Side-chain replacements in a minibinder against a DUF6265 domain

A protein surface that mixes aromatic, aliphatic and charged groups poses a chemical problem: a binder must cover the nonpolar parts without stranding polar groups that water would otherwise satisfy. The site studied here, on the DUF6265 domain-containing protein of Janthinobacterium agaricidamnosum, was such a surface, formed by β-strands and their adjoining loops. All structures and binding outcomes below were predicted by computation, and none was measured.

Target sequence: MTLLMTLASAALVFAASTSHAAVAAASETESVAKLSWLAGCWHAAGPAPRYEEKWTPASDGSISGTTLGMRDGKYQPFEFAQLRVTEPGQLAYVAKPNGAPPVVFNLLSGGKPNDFTFGNLDNDFPSRIVYHRDNANSLRVSIIGTLKGKFTTVQIPMTRGKCETK

Starting binder, a helical protein of 79 residues: SSERADAVYDLLEELYARDPEKARELKAAFRDARSAASSSGSSGAARALERFIRRIAETFPGFSPKSIIAILLAALEER

Predicted starting complex, target first:
Amino acid sequence: MTLLMTLASAALVFAASTSHAAVAAASETESVAKLSWLAGCWHAAGPAPRYEEKWTPASDGSISGTTLGMRDGKYQPFEFAQLRVTEPGQLAYVAKPNGAPPVVFNLLSGGKPNDFTFGNLDNDFPSRIVYHRDNANSLRVSIIGTLKGKFTTVQIPMTRGKCETK
Amino acid sequence: SSERADAVYDLLEELYARDPEKARELKAAFRDARSAASSSGSSGAARALERFIRRIAETFPGFSPKSIIAILLAALEER
């Protein structure tokens, strides 16, 4: 029936017409969405110093994180970071040290599933930060770079836990 | 392992090359914090290590606080 086919065709055209902007927005959200498992609070294993990474759920194309250290029984912030698209096709870890300009670590290609390697060769240390998901409650953060001309890798196993700060 | 403990000394040596006076002060502070951390569950040790991390990050902004914490955690686990 011609009217029904016209309405169906118009619906398909509307979906196609709106899909360009929606596809671009969904693509950016999807890139950050691959890291949505990071949301929540993670605690480094071991006795001291204790620290927590607190990550928000994805919102407006970004995931925000805070690195917190223990002080007098309370966690205090040391570093703020964002996982976000900084330019088309480039997901990045944007570190915001206290009072200093942001440092951008770009997602490197060729990683394994559940491995996210962020790099910046111009940074003093580290030059790479790796987030590897072991399972729903376990991840490993690897801090990689060169110290005194020597390739250095330090890995921090972390477990999901209660957020100690609000 | 000894490789993790080496990372702390490699960090300090790198900082020493950049600012010997500040690095010397930080090396002394790390030694004191490490000694305090050998006692179990001490809040004083935790406070000393936190101050040490913060001082490095403020003095040498090209070194991320996350990386300093990672190196220190590895060194303290060697005890």

Initially, binder helix 1 lay beside target Leu147 and Lys148, helix 3 crossed target Arg71 and Phe78, and helix 4 rested on the strands. The loop preceding helix 4 ran along target Phe125. Each step was made on the best design so far and compared with it.

1. The first replacement was Ser42Tyr, in binder helix 3, where the serine had no stable contact with the target. Predicted binding was stronger, and the tyrosine was retained. It lay against target Pro47. Aromatic faces pair well with proline rings, so the gain probably came from covering a surface that serine was too short to reach.

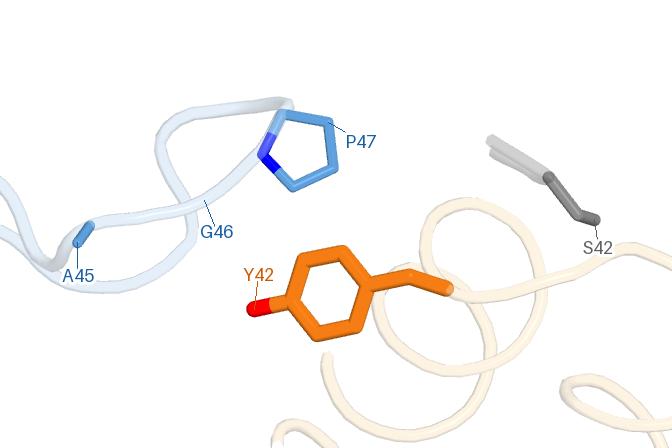
Ser42Tyr near target Ala45, Gly46 and Pro47, with the old side chain gray, the new one orange and target residues blue. Here and below, any dashes link polar atoms that lie close in one sampled model; only those that persist from model to model count as bonds in the text.

2. Arg47Asp and Glu50Phe in helix 3 were combined with Ala70Leu in helix 4. Binder Arg47 had by then no steady partner, Glu50 touched target Arg50 and Met70, and Ala70 touched target Ile156. The set was predicted to be helpful and was carried forward. Phe50 met target Phe78, while Leu70 reached target Tyr51, Val141, Ile143 and Ile156. Asp47 sat near the like charge of target Asp72. Fuller nonpolar packing seemed the likeliest benefit, although no single replacement could be credited.

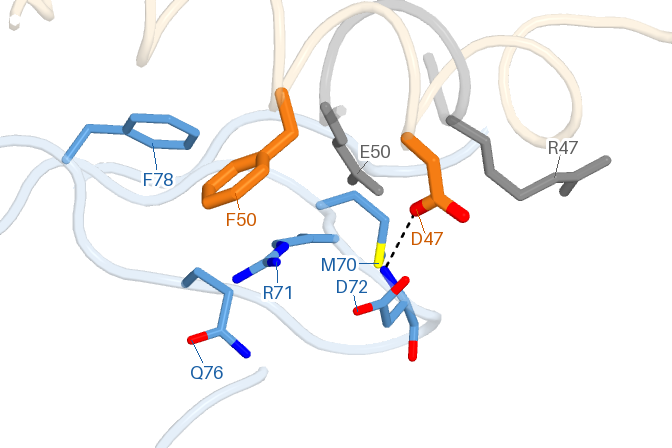
Glu50Phe and Arg47Asp near target Met70, Arg71, Asp72, Gln76 and Phe78.

3. Phe63Arg altered a binder loop residue that rested on target Asp124 and Phe125. Predicted binding weakened, so the phenylalanine stayed. Arginine still touched Phe125 and formed a salt bridge with Asp124, but binder Arg18 lost its own bridge to that aspartate, and binder Gly62 lost its backbone hydrogen bonds to both target residues. The new ion pair apparently displaced an existing one while unsettling the loop.

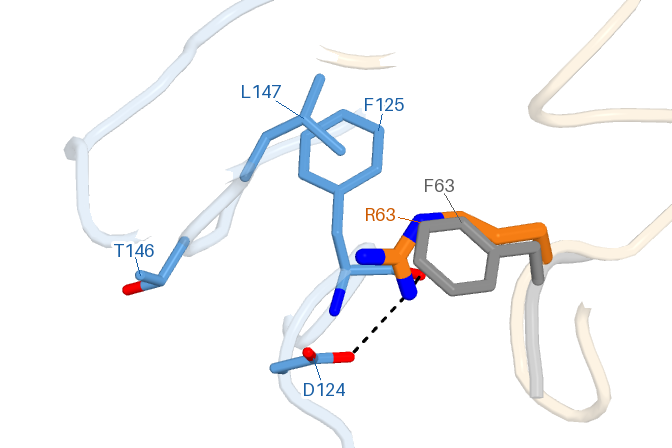
Phe63Arg with target Asp124, Phe125, Thr146 and Leu147.

4. Tyr42Phe removed the hydroxyl from the binder ring lying on target Pro47. The replacement was predicted to be harmless but offered no advantage, and tyrosine was kept. Phenylalanine made the same contact, suggesting that the ring was what mattered there.

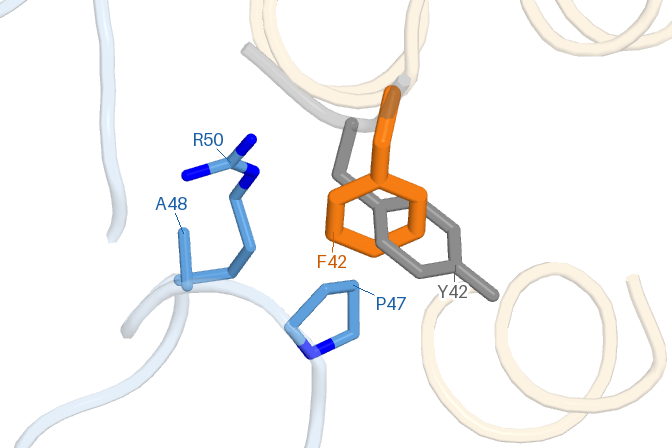
Tyr42Phe beside target Pro47, Ala48 and Arg50.

5. Ala46Asn was paired with Ile69Ala. Binder Ala46, in helix 3, only grazed target Met70, while Ile69, in helix 4, lay on target Tyr51 and Phe78. Stronger binding was predicted, and both replacements were adopted. Asn46 hydrogen-bonded to the backbone of target Pro47 and Arg50 and touched Ala48, Arg50 and Met70. Ala69 kept both aromatic neighbours, and binder Leu72 now reached target Pro49. An amide suits exposed loop backbone, and the smaller residue may have allowed closer seating, but these contributions were not separated.

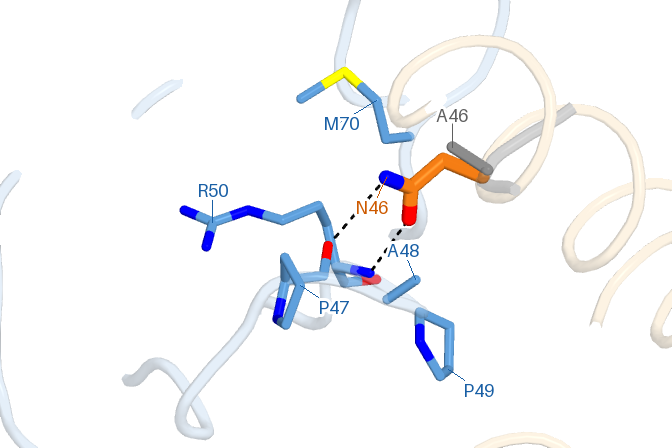
Ala46Asn with target Pro47, Ala48, Pro49, Arg50 and Met70.

6. Ala45Met lengthened a helix 3 side chain that just brushed target Ala48. This was predicted to be helpful, and the variant became the best design so far. Methionine settled against Ala48, its flexible nonpolar chain presumably covering more of that loop.

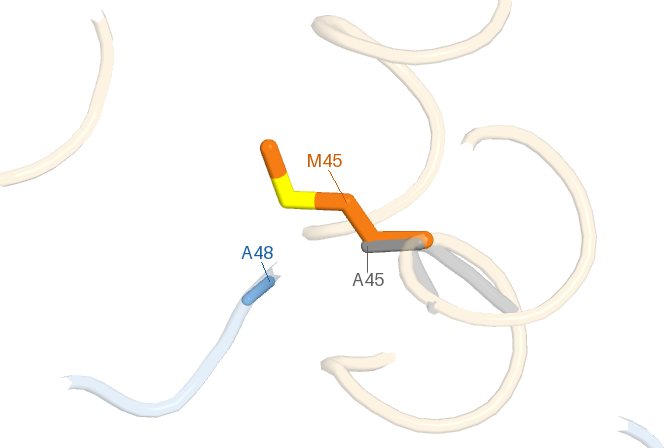
Ala45Met beside target Ala48.

7. Ala37Val fell in binder helix 2, at a position without lasting target contact. Predicted binding was weaker, and the replacement was dropped. Valine made no steady contact either, so the interface did not explain the loss. Its branched side chain is less suited to a helix than alanine and may have disturbed the binder itself.

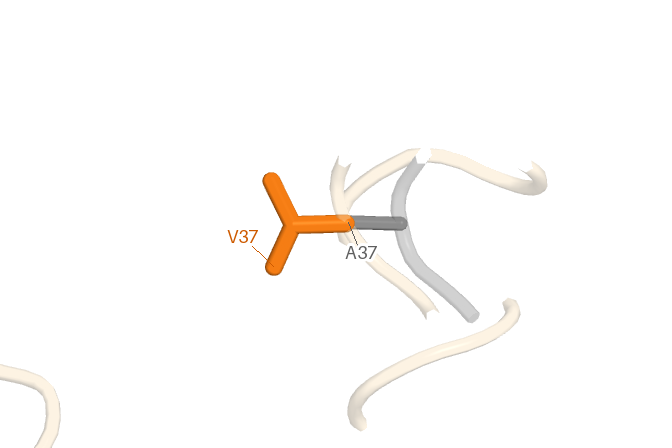
Ala37Val, with no target residue close enough to be drawn.

8. Ala7Pro in helix 1 accompanied Arg51Asp in helix 3. Binder Ala7 lightly touched target Leu147, Thr152 and Val154, and binder Arg51 lay against the similarly charged target Arg71. Predicted binding was essentially unchanged, and neither was kept. Asp51 and binder Asp47 both formed salt bridges with Arg71, while Pro7 grazed only Leu147. Either the ion pairs were worth little, or a cost of placing proline in a helix offset them.

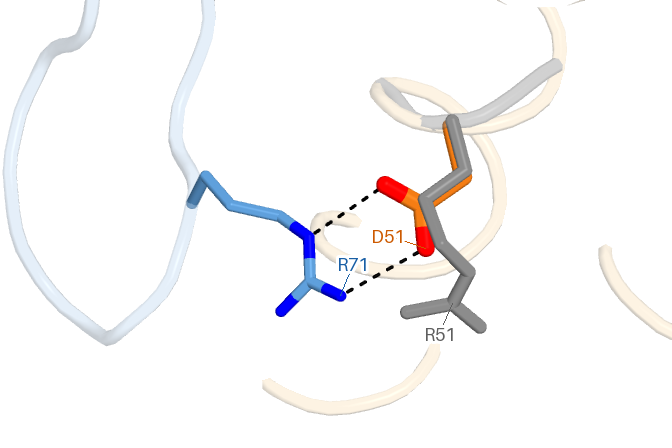
Arg51Asp beside target Arg71.

9. Tyr16Glu, Pro65Ser and Lys66His were introduced together. Binder Tyr16, in helix 1, had no steady target contact, and Pro65, near the start of helix 4, rested on target Phe78 and Glu79. Binder Lys66 formed a salt bridge with target Glu53, hydrogen-bonded to Tyr51, Thr67 and Tyr131, touched Tyr93, and bonded through its backbone to Glu79. The combination was predicted to be harmful and was discarded. Glu16 found no partner, and Ser65 stayed on Phe78 with a backbone hydrogen bond to Glu79. His66 hydrogen-bonded to Tyr51 and Glu53 but lacked the salt bridge, and binder Tyr42, Met45 and Asn46 lost contacts with target Pro47 and Ala48. The depleted polar network was a plausible cause, though this step could not isolate it.

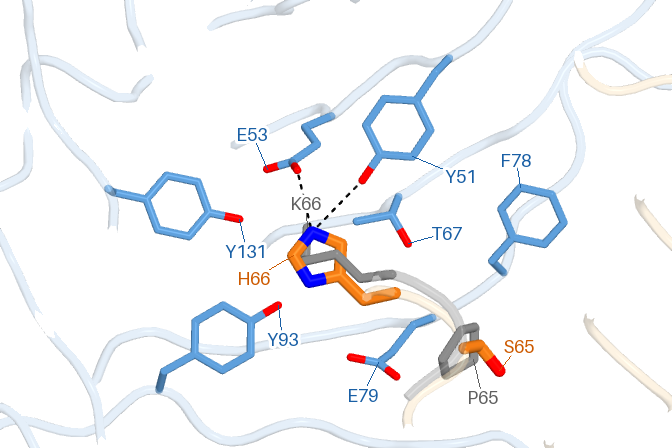
Lys66His and Pro65Ser with target Tyr51, Glu53, Thr67, Phe78, Glu79, Tyr93 and Tyr131.

10. Ile53Val shortened a helix 3 residue in contact with target Phe78. Weaker binding was predicted, and isoleucine remained. Valine still touched Phe78, but binder Met45 and Asn46 slipped off target Ala48, and the Asn46 hydrogen bond to Pro47 gave way to one with Pro49. The missing carbon may have let the helix shift.

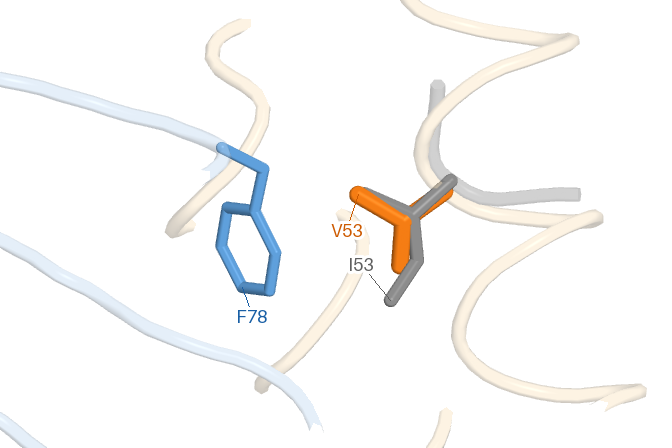
Ile53Val beside target Phe78.

11. The next step combined Glu14Leu, Gly62Ala and Pro65Ser. Binder Glu14 touched target Leu147 and hydrogen-bonded to the Lys148 backbone, Gly62 paired backbone to backbone with target Phe125, and Pro65 lay on target Phe78 and Glu79. Predicted binding was much weaker, and all were rejected. Leu14 touched Leu147 and Lys148 without the hydrogen bond, Ala62 lost steady contact, and Ser65 behaved as in step 9. The bridge from binder Arg18 to target Asp124 also disappeared. The loop may have needed a conformation that only glycine adopts easily, but any of the replacements could have contributed.

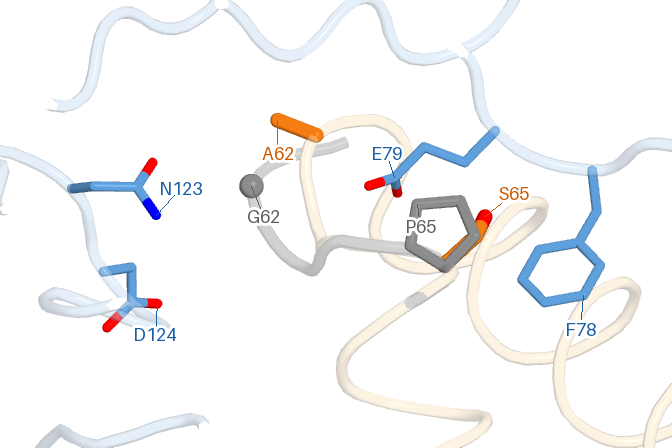
Pro65Ser and Gly62Ala with target Phe78, Glu79, Asn123 and Asp124.

12. Ala74Gln extended a helix 4 residue in marginal contact with target Val154 and Ile156. The prediction showed no appreciable change in binding, and alanine was kept. Glutamine lay against Val154 but gained no hydrogen bond, and a polar amide probably had little to offer that nonpolar neighbour.

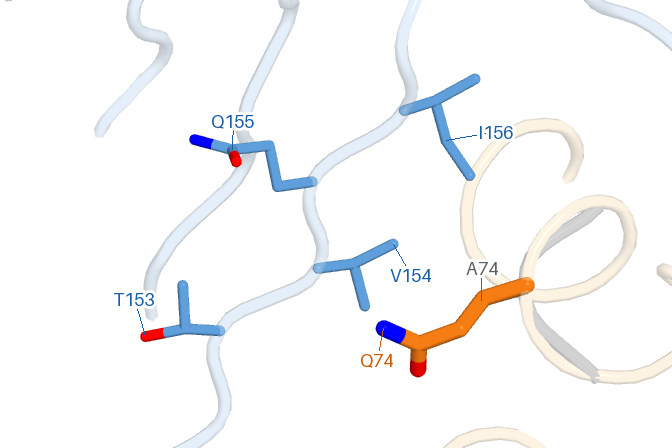
Ala74Gln with target Thr153, Val154, Gln155 and Ile156.

13. Tyr42Leu, Pro65Ile and Lys66Tyr changed the binder residues that respectively covered target Pro47, rested on Phe78 and Glu79, and occupied the polar cluster around Glu53. Together they were predicted to be very harmful and were set aside. Leu42 lost hold of Pro47, whereas Ile65 kept the proline's partners. Tyr66 hydrogen-bonded to target Glu53 and Tyr131 and reached Ile129, Val141 and Ile143, but could form no salt bridge. The added packing seemingly failed to repay the loss of the charge and of the ring at position 42, although the blame could not be divided.

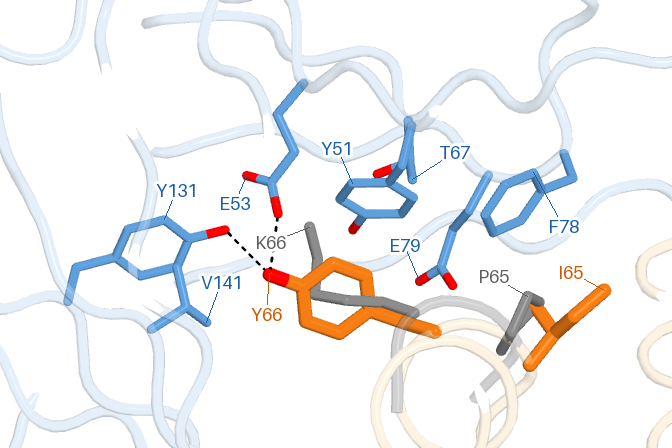
Lys66Tyr and Pro65Ile with target Tyr51, Glu53, Thr67, Phe78, Glu79, Tyr131 and Val141.

14. Glu13Asp shortened an acidic helix 1 residue touching target Lys148. It was predicted to be harmless, without any gain, and was not adopted. Aspartate kept both the charge and the contact, so length appeared unimportant here.

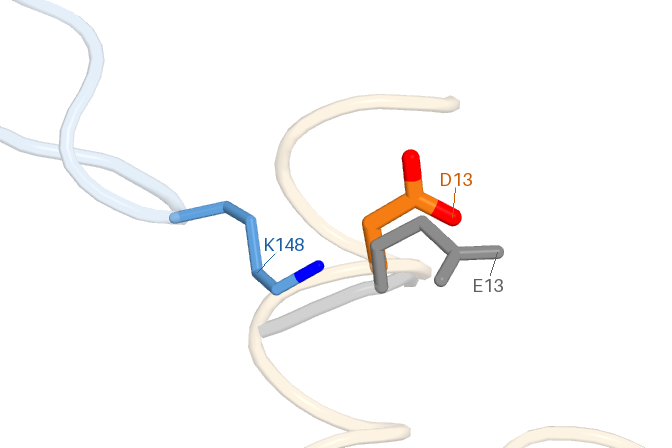
Glu13Asp beside target Lys148.

15. Lys66His was made alone, at the binder position that paired with target Glu53 and hydrogen-bonded to Tyr51, Thr67 and Tyr131. Predicted binding was weaker, and lysine was retained. Histidine hydrogen-bonded to Tyr51 and Glu53, but the salt bridge and the bonds to Thr67 and Tyr131 were gone, and binder Asn46 lost its bonds to the target backbone. Shorter and usually neutral, histidine probably could not stand in for an ammonium group among these oxygen atoms. This replacement may therefore have sufficed to cause the loss in step 9.

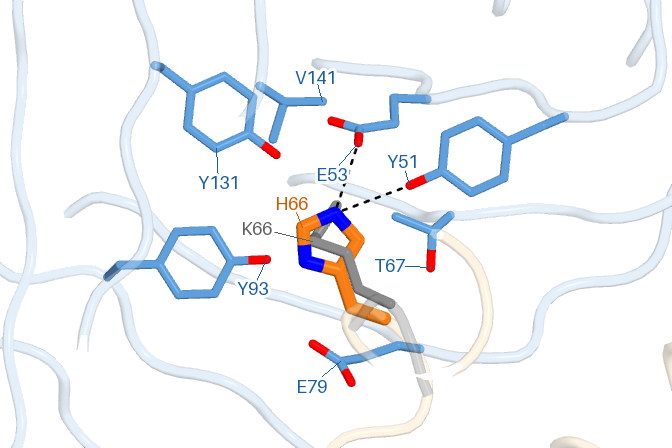
Lys66His with target Tyr51, Glu53, Thr67, Glu79, Tyr93, Tyr131 and Val141.

The best design overall was that of step 6, carrying Ser42Tyr, Ala45Met, Ala46Asn, Arg47Asp, Glu50Phe, Ile69Ala and Ala70Leu. Its predicted binding was much stronger than that of the starting binder, and its interface was modelled with confidence.

Final sequence: SSERADAVYDLLEELYARDPEKARELKAAFRDARSAASSSGYSGMNDALFRFIRRIAETFPGFSPKSIALILLAALEER

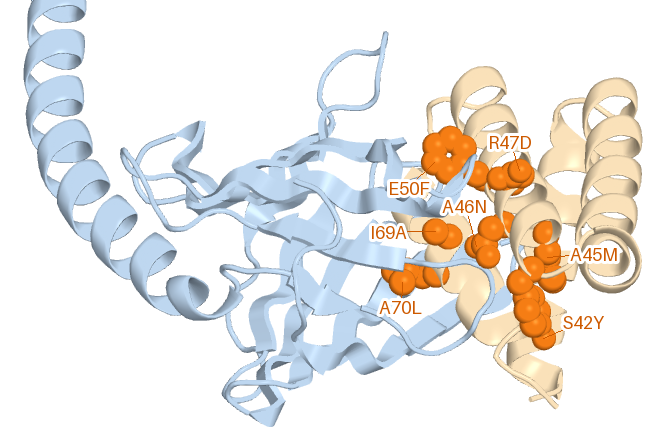
The final complex, with the target pale blue, the binder pale orange and side chains that differ from the start as orange spheres.

For this target, the predictions favored lysine at binder position 66, facing target Glu53 and the surrounding hydroxyls, with nonpolar packing around it. That packing included binder Ile53 and Phe50 on target Phe78, and binder Leu70 on the patch around Val141, Ile143 and Ile156, with alanine sufficient at position 69. Along the target loop from Pro47 to Arg50, they favored an aromatic ring at binder position 42, methionine at 45 and a hydrogen-bonding asparagine at 46. The support for positions 46, 50, 69 and 70 came only from combined replacements.

The predictions also favored keeping binder Phe63 against target Phe125 and, less certainly, Gly62, Pro65 and Glu14. They argued against histidine at 66, valine at 37 or 53, and an arginine at 63 that competed for target Asp124. New salt bridges and extra contacts did not by themselves improve predicted binding, least of all where established hydrogen bonds were given up.